# Substitutions in a Nanobody Interface with a SiaC Family Regulatory Phosphoprotein

The target is a SiaC family regulatory phosphoprotein domain-containing protein from Bacteroidota.

Target sequence: MEKILFIEETEETPLIKLDSESGLMEISGRSLPENASSFFEPVHKWLSDYLSNPAINTTMHLKLEYFNSSSAKQIMQIILLFEQLHLKSNNVKILWFYSQTDELIESRGRELKNLVNIPFELTQF

Starting nanobody sequence: DVQLQASGGGSVQAGGSLRLSCVASQNIDGLYSMGWYRQVPGSQRERVALIWEGFEFVAGSVEGRFTISRDNAKNSIYLQMNNLKPEDSAVYYCRAHYKQPYWGQGTQVTVSS

This is the structural model for those sequences.
Amino acid sequence: MEKILFIEETEETPLIKLDSESGLMEISGRSLPENASSFFEPVHKWLSDYLSNPAINTTMHLKLEYFNSSSAKQIMQIILLFEQLHLKSNNVKILWFYSQTDELIESRGRELKNLVNIPFELTQF
Amino acid sequence: DVQLQASGGGSVQAGGSLRLSCVASQNIDGLYSMGWYRQVPGSQRERVALIWEGFEFVAGSVEGRFTISRDNAKNSIYLQMNNLKPEDSAVYYCRAHYKQPYWGQGTQVTVSS
Repeated sequence: MEKILFIEETEETPLIKLDSESGLMEISGRSLPENASSFFEPVHKWLSDYLSNPAINTTMHLKLEYFNSSSAKQIMQIILLFEQLHLKSNNVKILWFYSQTDELIESRGRELKNLVNIPFELTQF
Repeated sequence: DVQLQASGGGSVQAGGSLRLSCVASQNIDGLYSMGWYRQVPGSQRERVALIWEGFEFVAGSVEGRFTISRDNAKNSIYLQMNNLKPEDSAVYYCRAHYKQPYWGQGTQVTVSS
């Protein structure tokens, strides 16, 4: 497992930055990959390895401007990995960022907050 | 309101299988999500399976053993539980979310060693 997984943002794929030493993690931008499973596979693999020896505190920043249906599946799978980590420890949280003008992203965040059993904060920017 | 009726619980030996059913009072296409939760006495309900955005998810503790599915024509979801273990013993609840959560009655699953 790399100490940091970094994938640079494109117009159609998000920035990914996962840091195993600090536990600070970010997925931001737009997610419209042609094959969401292939794009997110290294993220899932990295996070699965991270669960074996996590940092003391883990915080995932989800700041998505847009994501398509196949990306939504991948994002939920990522959130469920953090839920597994939370069951082992109480030091996990997710920050879901939304713009006040983006009712769709806010609504999706509220749906996810209702569905998952981890600290999940909606953050307006 | 969404009304949910769960069934299919029972007793089984470890390694066995059970299939739970949950029937909704309305078309499940319009619901935000549906899922299965379980609870042992003295604990909070934990989610074991979920359908969200048309995709199926299962908790890590039951991955490879439990499968959630749906039949929109019957307004139903199912939980196929294979290779059951004593720690799977619990009351299982069906849950739907549409603007607010709705819960079915529980169905007992008991797995003996």

Every structure, and every gain, loss or tie described here, is a computed estimate and not a laboratory measurement. Residues are numbered sequentially along each chain.

## Trial 1: E53D + F57W

The starting design is the first parent. Both substitutions fall in its CDR2. Glu53 forms a salt bridge with target Arg108 but also lies near the like-charged Glu111. Phe57 rests against target Lys73, Met76, Gln77 and Leu80.

Predicted binding is weaker, so the parent stays. Asp53 keeps the salt bridge and is no longer close to Glu111, but Trp57 touches only Leu80. Binder Phe55 shifts as well, leaving Ser69 for Met76, Gln77 and Leu80. The larger Trp ring probably fits this patch less well than Phe.

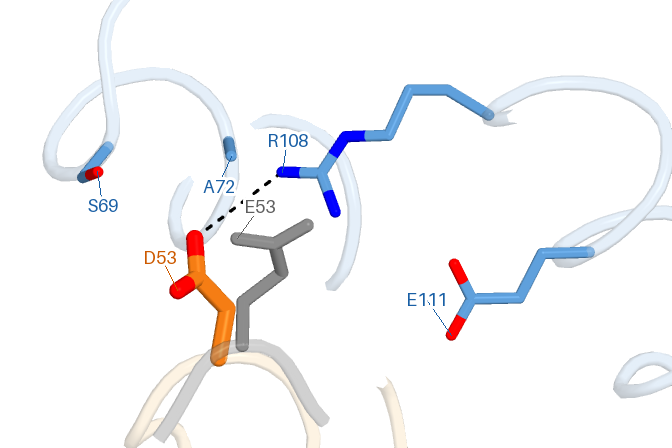
E53D near target residues Ser69, Ala72, Arg108 and Glu111, with the old side chain in gray, the new one in orange and the target's residues in blue. Dashes in these pictures mark polar contacts in a single prediction; the text follows the consensus of the predictions, so the two can differ.

## Trial 2: E53D + H97M

E53D is tried again, now with a CDR3 substitution. Glu53 has the contacts described above, while His97 only grazes target Asn114.

The modelled interaction gets stronger, and both substitutions are carried forward. Asp53 again pairs with Arg108, and Met97 makes fuller contact with Asn114. Binder Trp52 now reaches Arg108, and binder Arg95 gains a hydrogen bond to the backbone of Asn114. Met's flexible, nonpolar chain may suit this edge better than His, though the pair is not separated. That E53D appears in both trials makes F57W the likelier source of the earlier loss.

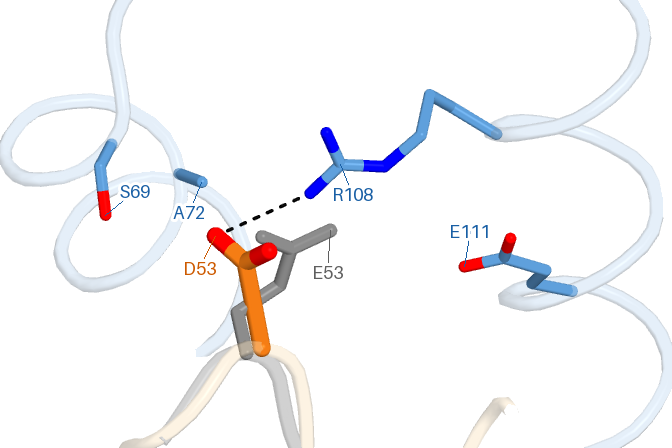
E53D near target residues Ser69, Ala72, Arg108 and Glu111.

## Trial 3: Y32A + P101V

Tyr32, in CDR1, lies against target Glu111. Pro101, in CDR3, has no steady contact with the target.

This pair is favored by the calculation and joins the parent. Ala32 still touches Glu111, Val101 comes just within reach of Asn114, and binder Met97 adds a contact with Glu111. These changes are small and do not clearly explain the gain.

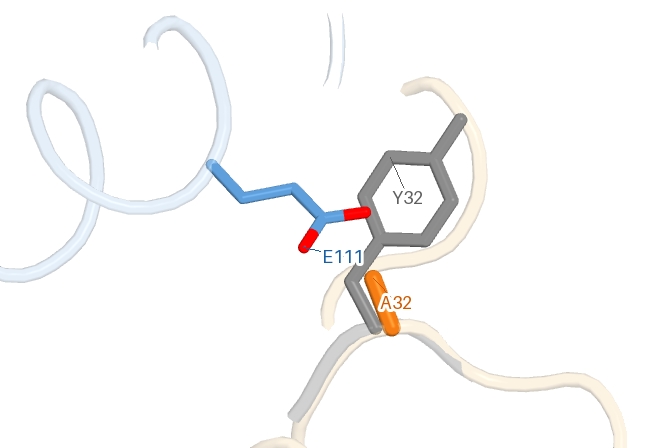
Y32A beside target residue Glu111.

## Trial 4: G30T + M34L + V58Y

Gly30 and Met34 belong to CDR1 and Val58 to CDR2. None of the three has a steady contact with the target.

Predicted binding is essentially unchanged, and the parent stays. Thr30, Leu34 and Tyr58 make no steady contact either, which probably explains why the calculation is indifferent to them.

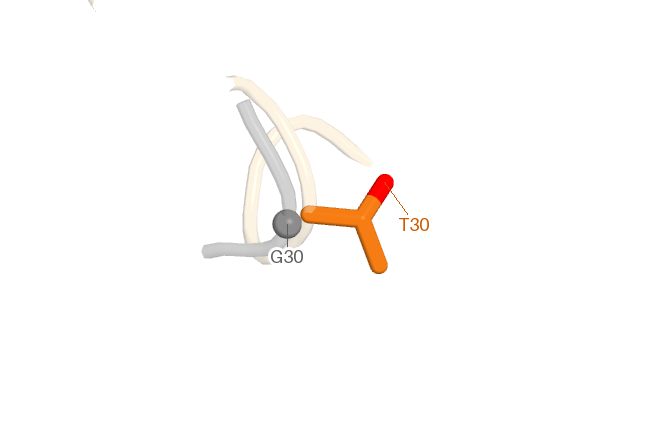
G30T, with no target residue close enough to be drawn.

## Trial 5: D53S + F55M

Both residues are in CDR2. Asp53 contacts target Arg108 and forms a salt bridge with it; Phe55 covers target Ser69 and Lys73.

The variant ranks lower, and the parent is retained. Ser53 hardly meets Arg108 and cannot form the salt bridge. Met55 keeps Lys73 but not Ser69. Nearby, binder Trp52 loses Arg108 and Phe57 loses Gln77. Losing the aromatic ring at position 55 is one plausible cause, but the two substitutions are not tested apart.

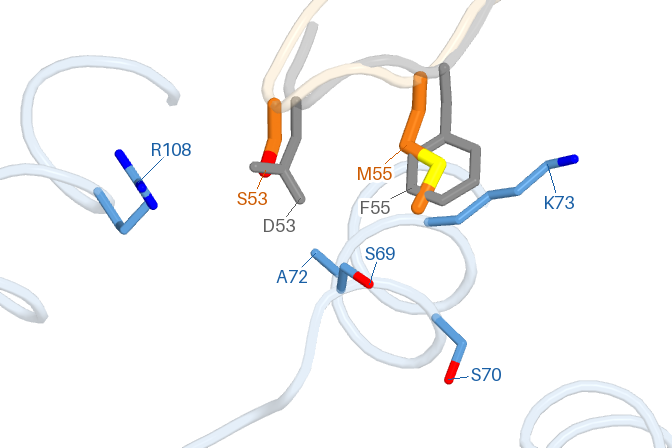
F55M and D53S near target residues Ser69, Ser70, Ala72, Lys73 and Arg108.

## Trial 6: W52D + F55W

Trp52, in CDR2, touches target Ala72, Met76, Arg108, Leu112 and Leu115, and hydrogen-bonds to Glu111. Phe55 lies over Ser69 and Lys73.

Predicted binding is far weaker, and the parent stands. The model no longer places the binder with confidence, so no new contacts can be read. A likely reason is that Asp, small and negatively charged, cannot replace Trp's broad nonpolar surface and sits poorly near Glu111.

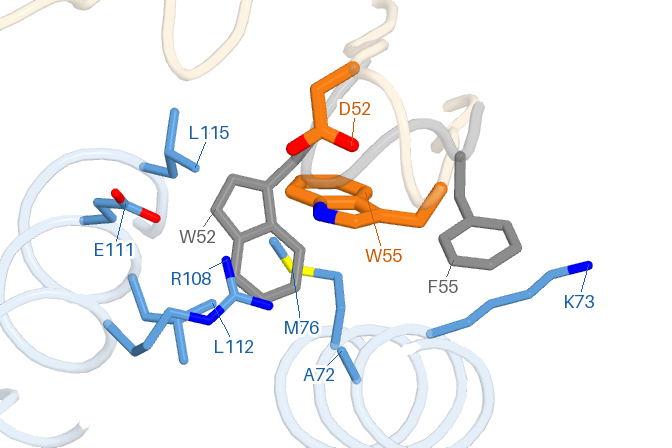
F55W and W52D laid onto the earlier design's pose, near target residues Ala72, Lys73, Met76, Arg108, Glu111, Leu112 and Leu115.

## Trial 7: L50M + W52D

W52D returns with a different CDR2 partner. Leu50 touches target Leu115, and Trp52 has the wide set of contacts just described.

The pair is strongly disfavored by the calculation, leaving the parent in place. Again there is no trustworthy placement from which to read contacts. W52D is common to both of these trials, which makes it the chief suspect, for the same reasons of size and charge.

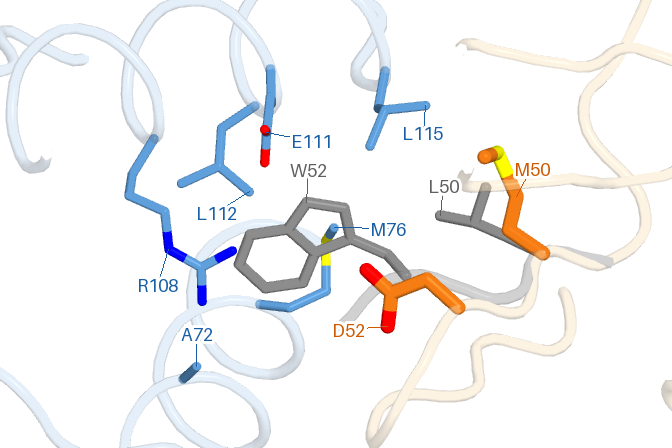
W52D and L50M laid onto the earlier design's pose, near target residues Ala72, Met76, Arg108, Glu111, Leu112 and Leu115.

## Trial 8: W52N + D53H

Trp52 is replaced by an uncharged polar residue, while Asp53, the salt-bridge partner of target Arg108, becomes His.

The modelled interaction gets much weaker, and the parent is kept. The binder's position is once more too uncertain to interpret. Asn carries no charge, so the loss of Trp's large aromatic surface may matter by itself, although D53H could contribute.

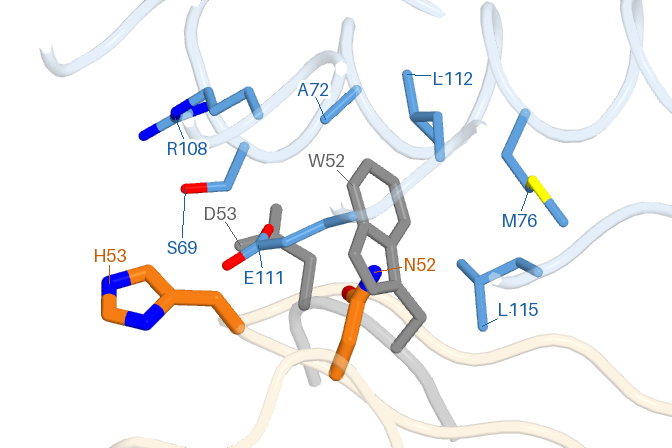
W52N and D53H near target residues Ala72, Met76, Arg108, Glu111, Leu112, Leu115 and Ser69.

## Trial 9: A32K + W52Y

Ala32 touches target Glu111. Trp52 is exchanged this time for another aromatic residue.

The variant ranks lower, though not drastically, and the parent remains. Tyr52 keeps Met76, Leu112, Leu115 and the hydrogen bond to Glu111, but loses Ala72 and Arg108. Lys32 touches Glu111 yet lies close to the like-charged Arg108. The smaller Tyr ring and this repulsion are both reasonable explanations, and the trial cannot choose between them.

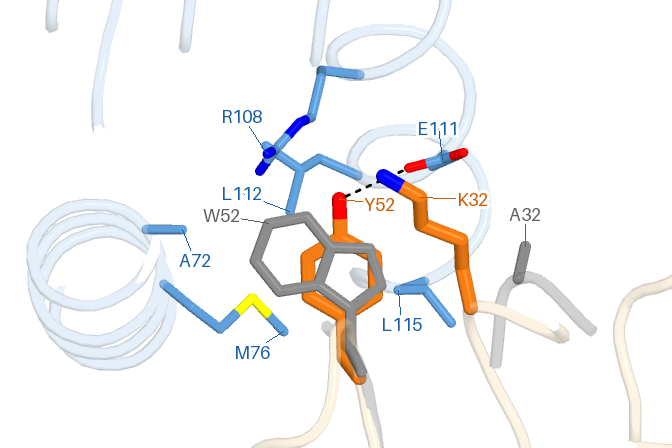
W52Y and A32K near target residues Ala72, Met76, Arg108, Glu111, Leu112 and Leu115.

## Trial 10: A32Y + L50V + F55W

Ala32 touches target Glu111, Leu50 touches Leu115, and Phe55 covers Ser69 and Lys73. A32Y restores the starting residue.

Predicted binding is stronger, and all three substitutions enter the parent. Tyr32 lies against Glu111, while Val50 only skims Leu115. Trp55 keeps both of Phe's contacts and adds hydrogen bonds to the side chain and backbone of Ser69. Trp's side chain can hydrogen-bond where Phe's cannot, which may account for part of the gain; the trial does not isolate it.

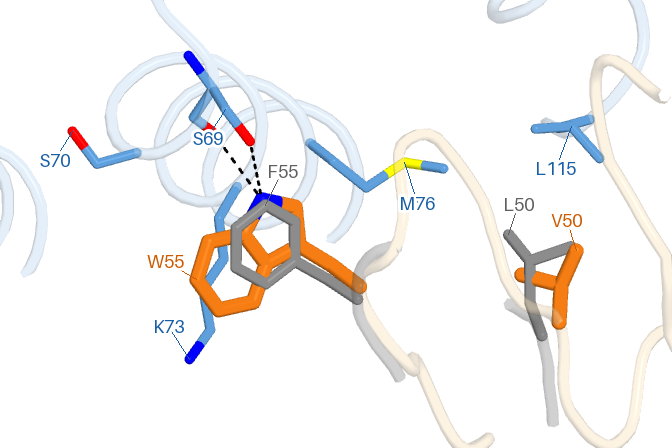
F55W and L50V near target residues Ser69, Ser70, Lys73, Met76 and Leu115.

## Trial 11: S33W + R95S

Ser33, in CDR1, touches target Leu115. Arg95, in CDR3, hydrogen-bonds to both the side chain and the backbone of Asn114.

The calculation sees no meaningful difference, so the parent stays. Ser95 loses all steady contact, but Trp33 touches Glu111, Asn114 and Leu115 and hydrogen-bonds to the backbone of Glu111. Binder Val50, Met97 and Val101 also gain contacts, with Leu115, Arg110 and Asn114 respectively. Gains and losses may simply offset each other.

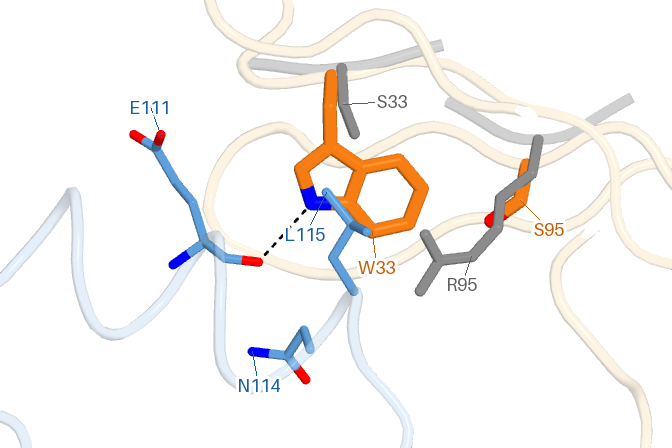
S33W and R95S near target residues Glu111, Asn114 and Leu115.

## Trial 12: V50I + R95E

Val50 barely meets target Leu115, and Arg95 has its two hydrogen bonds to Asn114.

Predicted binding is weaker, and the parent is unchanged. Ile50 makes firmer contact with Leu115. Glu95 keeps the hydrogen bond to Asn114's side chain but not the one to its backbone. Binder Trp52 and Met97 gain contacts with Glu111 and Arg110. With contacts moving in both directions, they do not clearly explain the loss.

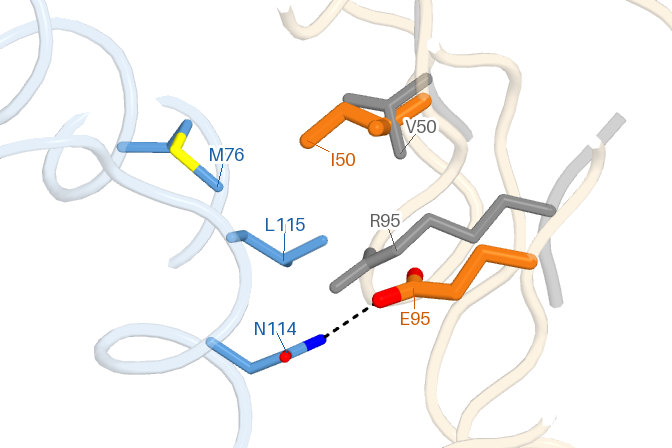
R95E and V50I near target residues Met76, Asn114 and Leu115.

## Trial 13: Y32R + W55K

Tyr32 lies against target Glu111. Trp55 touches Ser69 and Lys73 and hydrogen-bonds to Ser69.

The pair ranks far lower, and the parent holds. Arg32 gains a salt bridge with Glu111 and a hydrogen bond to Ser107, but sits near Arg108. Lys55 still touches Ser69 and Lys73 without the hydrogen bonds. Elsewhere, binder Ser33 loses Leu115, Asp53 its hydrogen bond to Ser69, and Phe57 its contact with Leu80. Placing positive charges near Lys73 and Arg108 is a probable handicap.

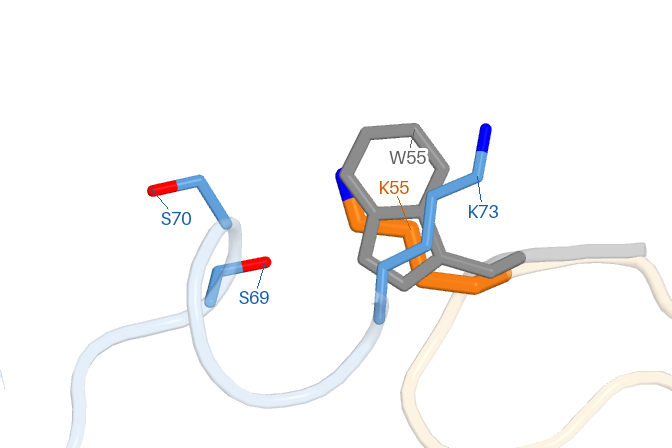
W55K near target residues Ser69, Ser70 and Lys73.

## Trial 14: Y32F + F57Y

Tyr32 touches target Glu111, and Phe57 covers Lys73, Met76, Gln77 and Leu80. Each substitution changes an aromatic residue by a single hydroxyl group.

The modelled interaction gets much weaker, and the parent stays. Phe32 turns to Leu104 and Ser107, and Tyr57 keeps only Leu80. Binder Val50 gains Leu115 and Trp52 gains Phe67, but Ser33 loses Leu115, and Asp53 and Trp55 each lose a hydrogen bond to Ser69. Tyr's added polarity may suit the patch around Met76 and Leu80 poorly.

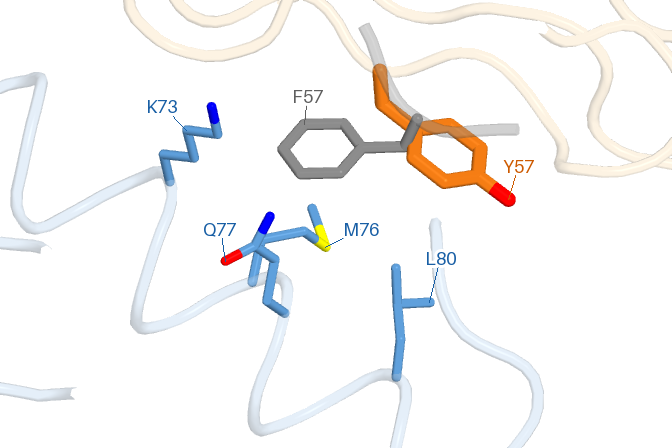
F57Y near target residues Lys73, Met76, Gln77 and Leu80.

## Trial 15: Y32H + D53L

Tyr32 touches target Glu111. Asp53 forms a salt bridge with Arg108, hydrogen-bonds to Ser69 and touches Ala72.

Predicted binding is about level with the parent, which is retained. His32 adds a hydrogen bond to Glu111, whereas Leu53 keeps only a nonionic contact with Arg108. Binder Met97 gains Leu115 and Trp52 loses Arg108. The new hydrogen bond may compensate for the lost salt bridge.

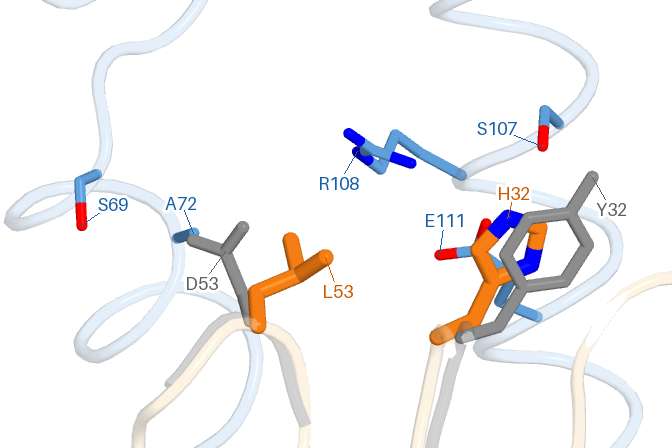
D53L and Y32H near target residues Ser69, Ala72, Ser107, Arg108 and Glu111.

## Trial 16: V50Y + V101T

Val50 and Val101 make only slight contacts, with target Leu115 and Asn114 respectively.

The pair is heavily disfavored by the calculation, so the parent stays. Tyr50 touches Met76 and Leu115, and Thr101 still just reaches Asn114. However, binder Tyr32 loses Glu111, Ser33 loses Leu115, and Asp53 loses its hydrogen bond to Ser69. Tyr50's bulk may displace these neighbors.

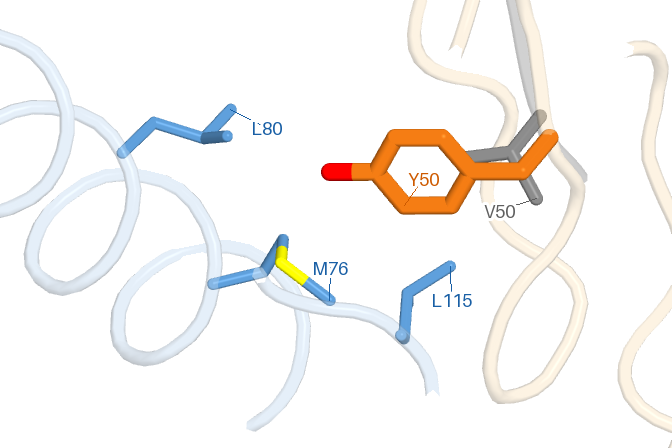
V50Y near target residues Met76, Leu80 and Leu115.

## Trial 17: Y32Q + V50H

Tyr32 touches target Glu111, and Val50 grazes Leu115.

The variant ranks level with the parent, which is kept. Gln32 touches Glu111 and hydrogen-bonds to it; His50 reaches Met76 and Leu115. These additions bring no predicted advantage, and the contacts do not show why.

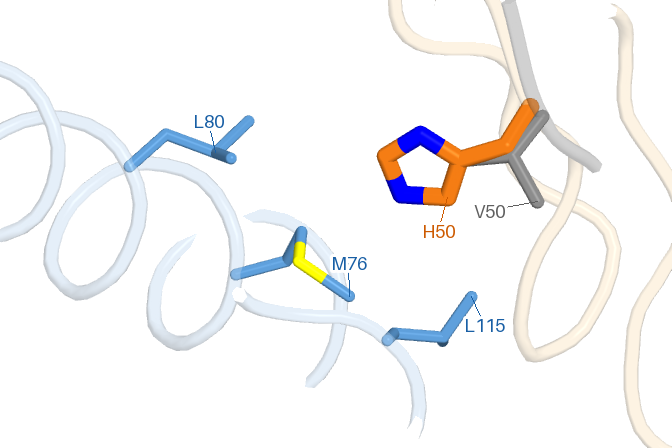
V50H near target residues Met76, Leu80 and Leu115.

## The Best Design

The best design is the parent formed in Trial 10. It differs from the start by L50V + E53D + F55W + H97M + P101V, and its predicted binding is far stronger.

Final nanobody sequence: DVQLQASGGGSVQAGGSLRLSCVASQNIDGLYSMGWYRQVPGSQRERVAVIWDGWEFVAGSVEGRFTISRDNAKNSIYLQMNNLKPEDSAVYYCRAMYKQVYWGQGTQVTVSS

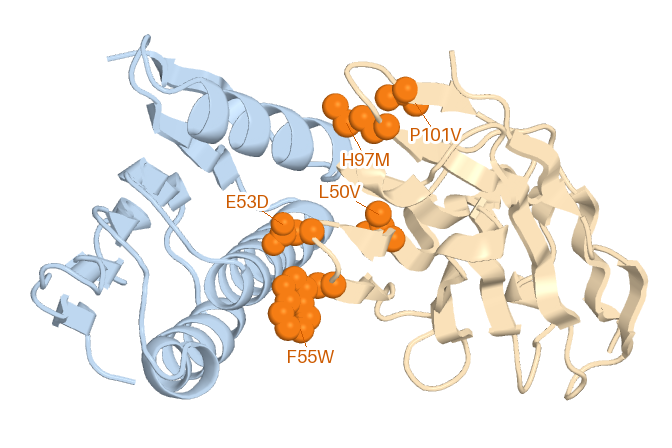
The whole final complex, with the target in pale blue, the binder in pale orange and the side chains that differ from the start as orange spheres.

## What This Target Wants from a Binder

The predictions favor a CDR2 rich in aromatic residues. Position 52 carries the broadest contact, across Ala72, Met76, Arg108, Leu112 and Leu115, and favors Trp. Tyr ranks lower there, and Asp and Asn much lower, though always alongside another substitution. Position 55 favors an aromatic side chain, with Trp also able to hydrogen-bond to Ser69; the pairs containing Met or Lys rank lower. Position 57 favors Phe, since both Trp and Tyr shrink its contact to Leu80.

Around this core, Asp53 suits Arg108, but the level result with Leu, paired with Y32H, suggests that the salt bridge is not indispensable. Position 32 tolerates several side chains that touch Glu111, while the pairs that place Lys or Arg there, near Arg108, rank lower. Position 50 appears to accept Val or His, but perhaps not the bulk of Tyr. In CDR3, Met97 and Arg95 both engage Asn114; Arg95 appears replaceable by Ser when Trp33 adds contacts, whereas the pair with Glu95 ranks lower. Framework Arg47, never varied, is modelled in a salt bridge with Glu83.

What the predictions advise against is small polar or acidic residues at position 52, positive charge near Lys73 or Arg108, and any loss of Phe57's fit.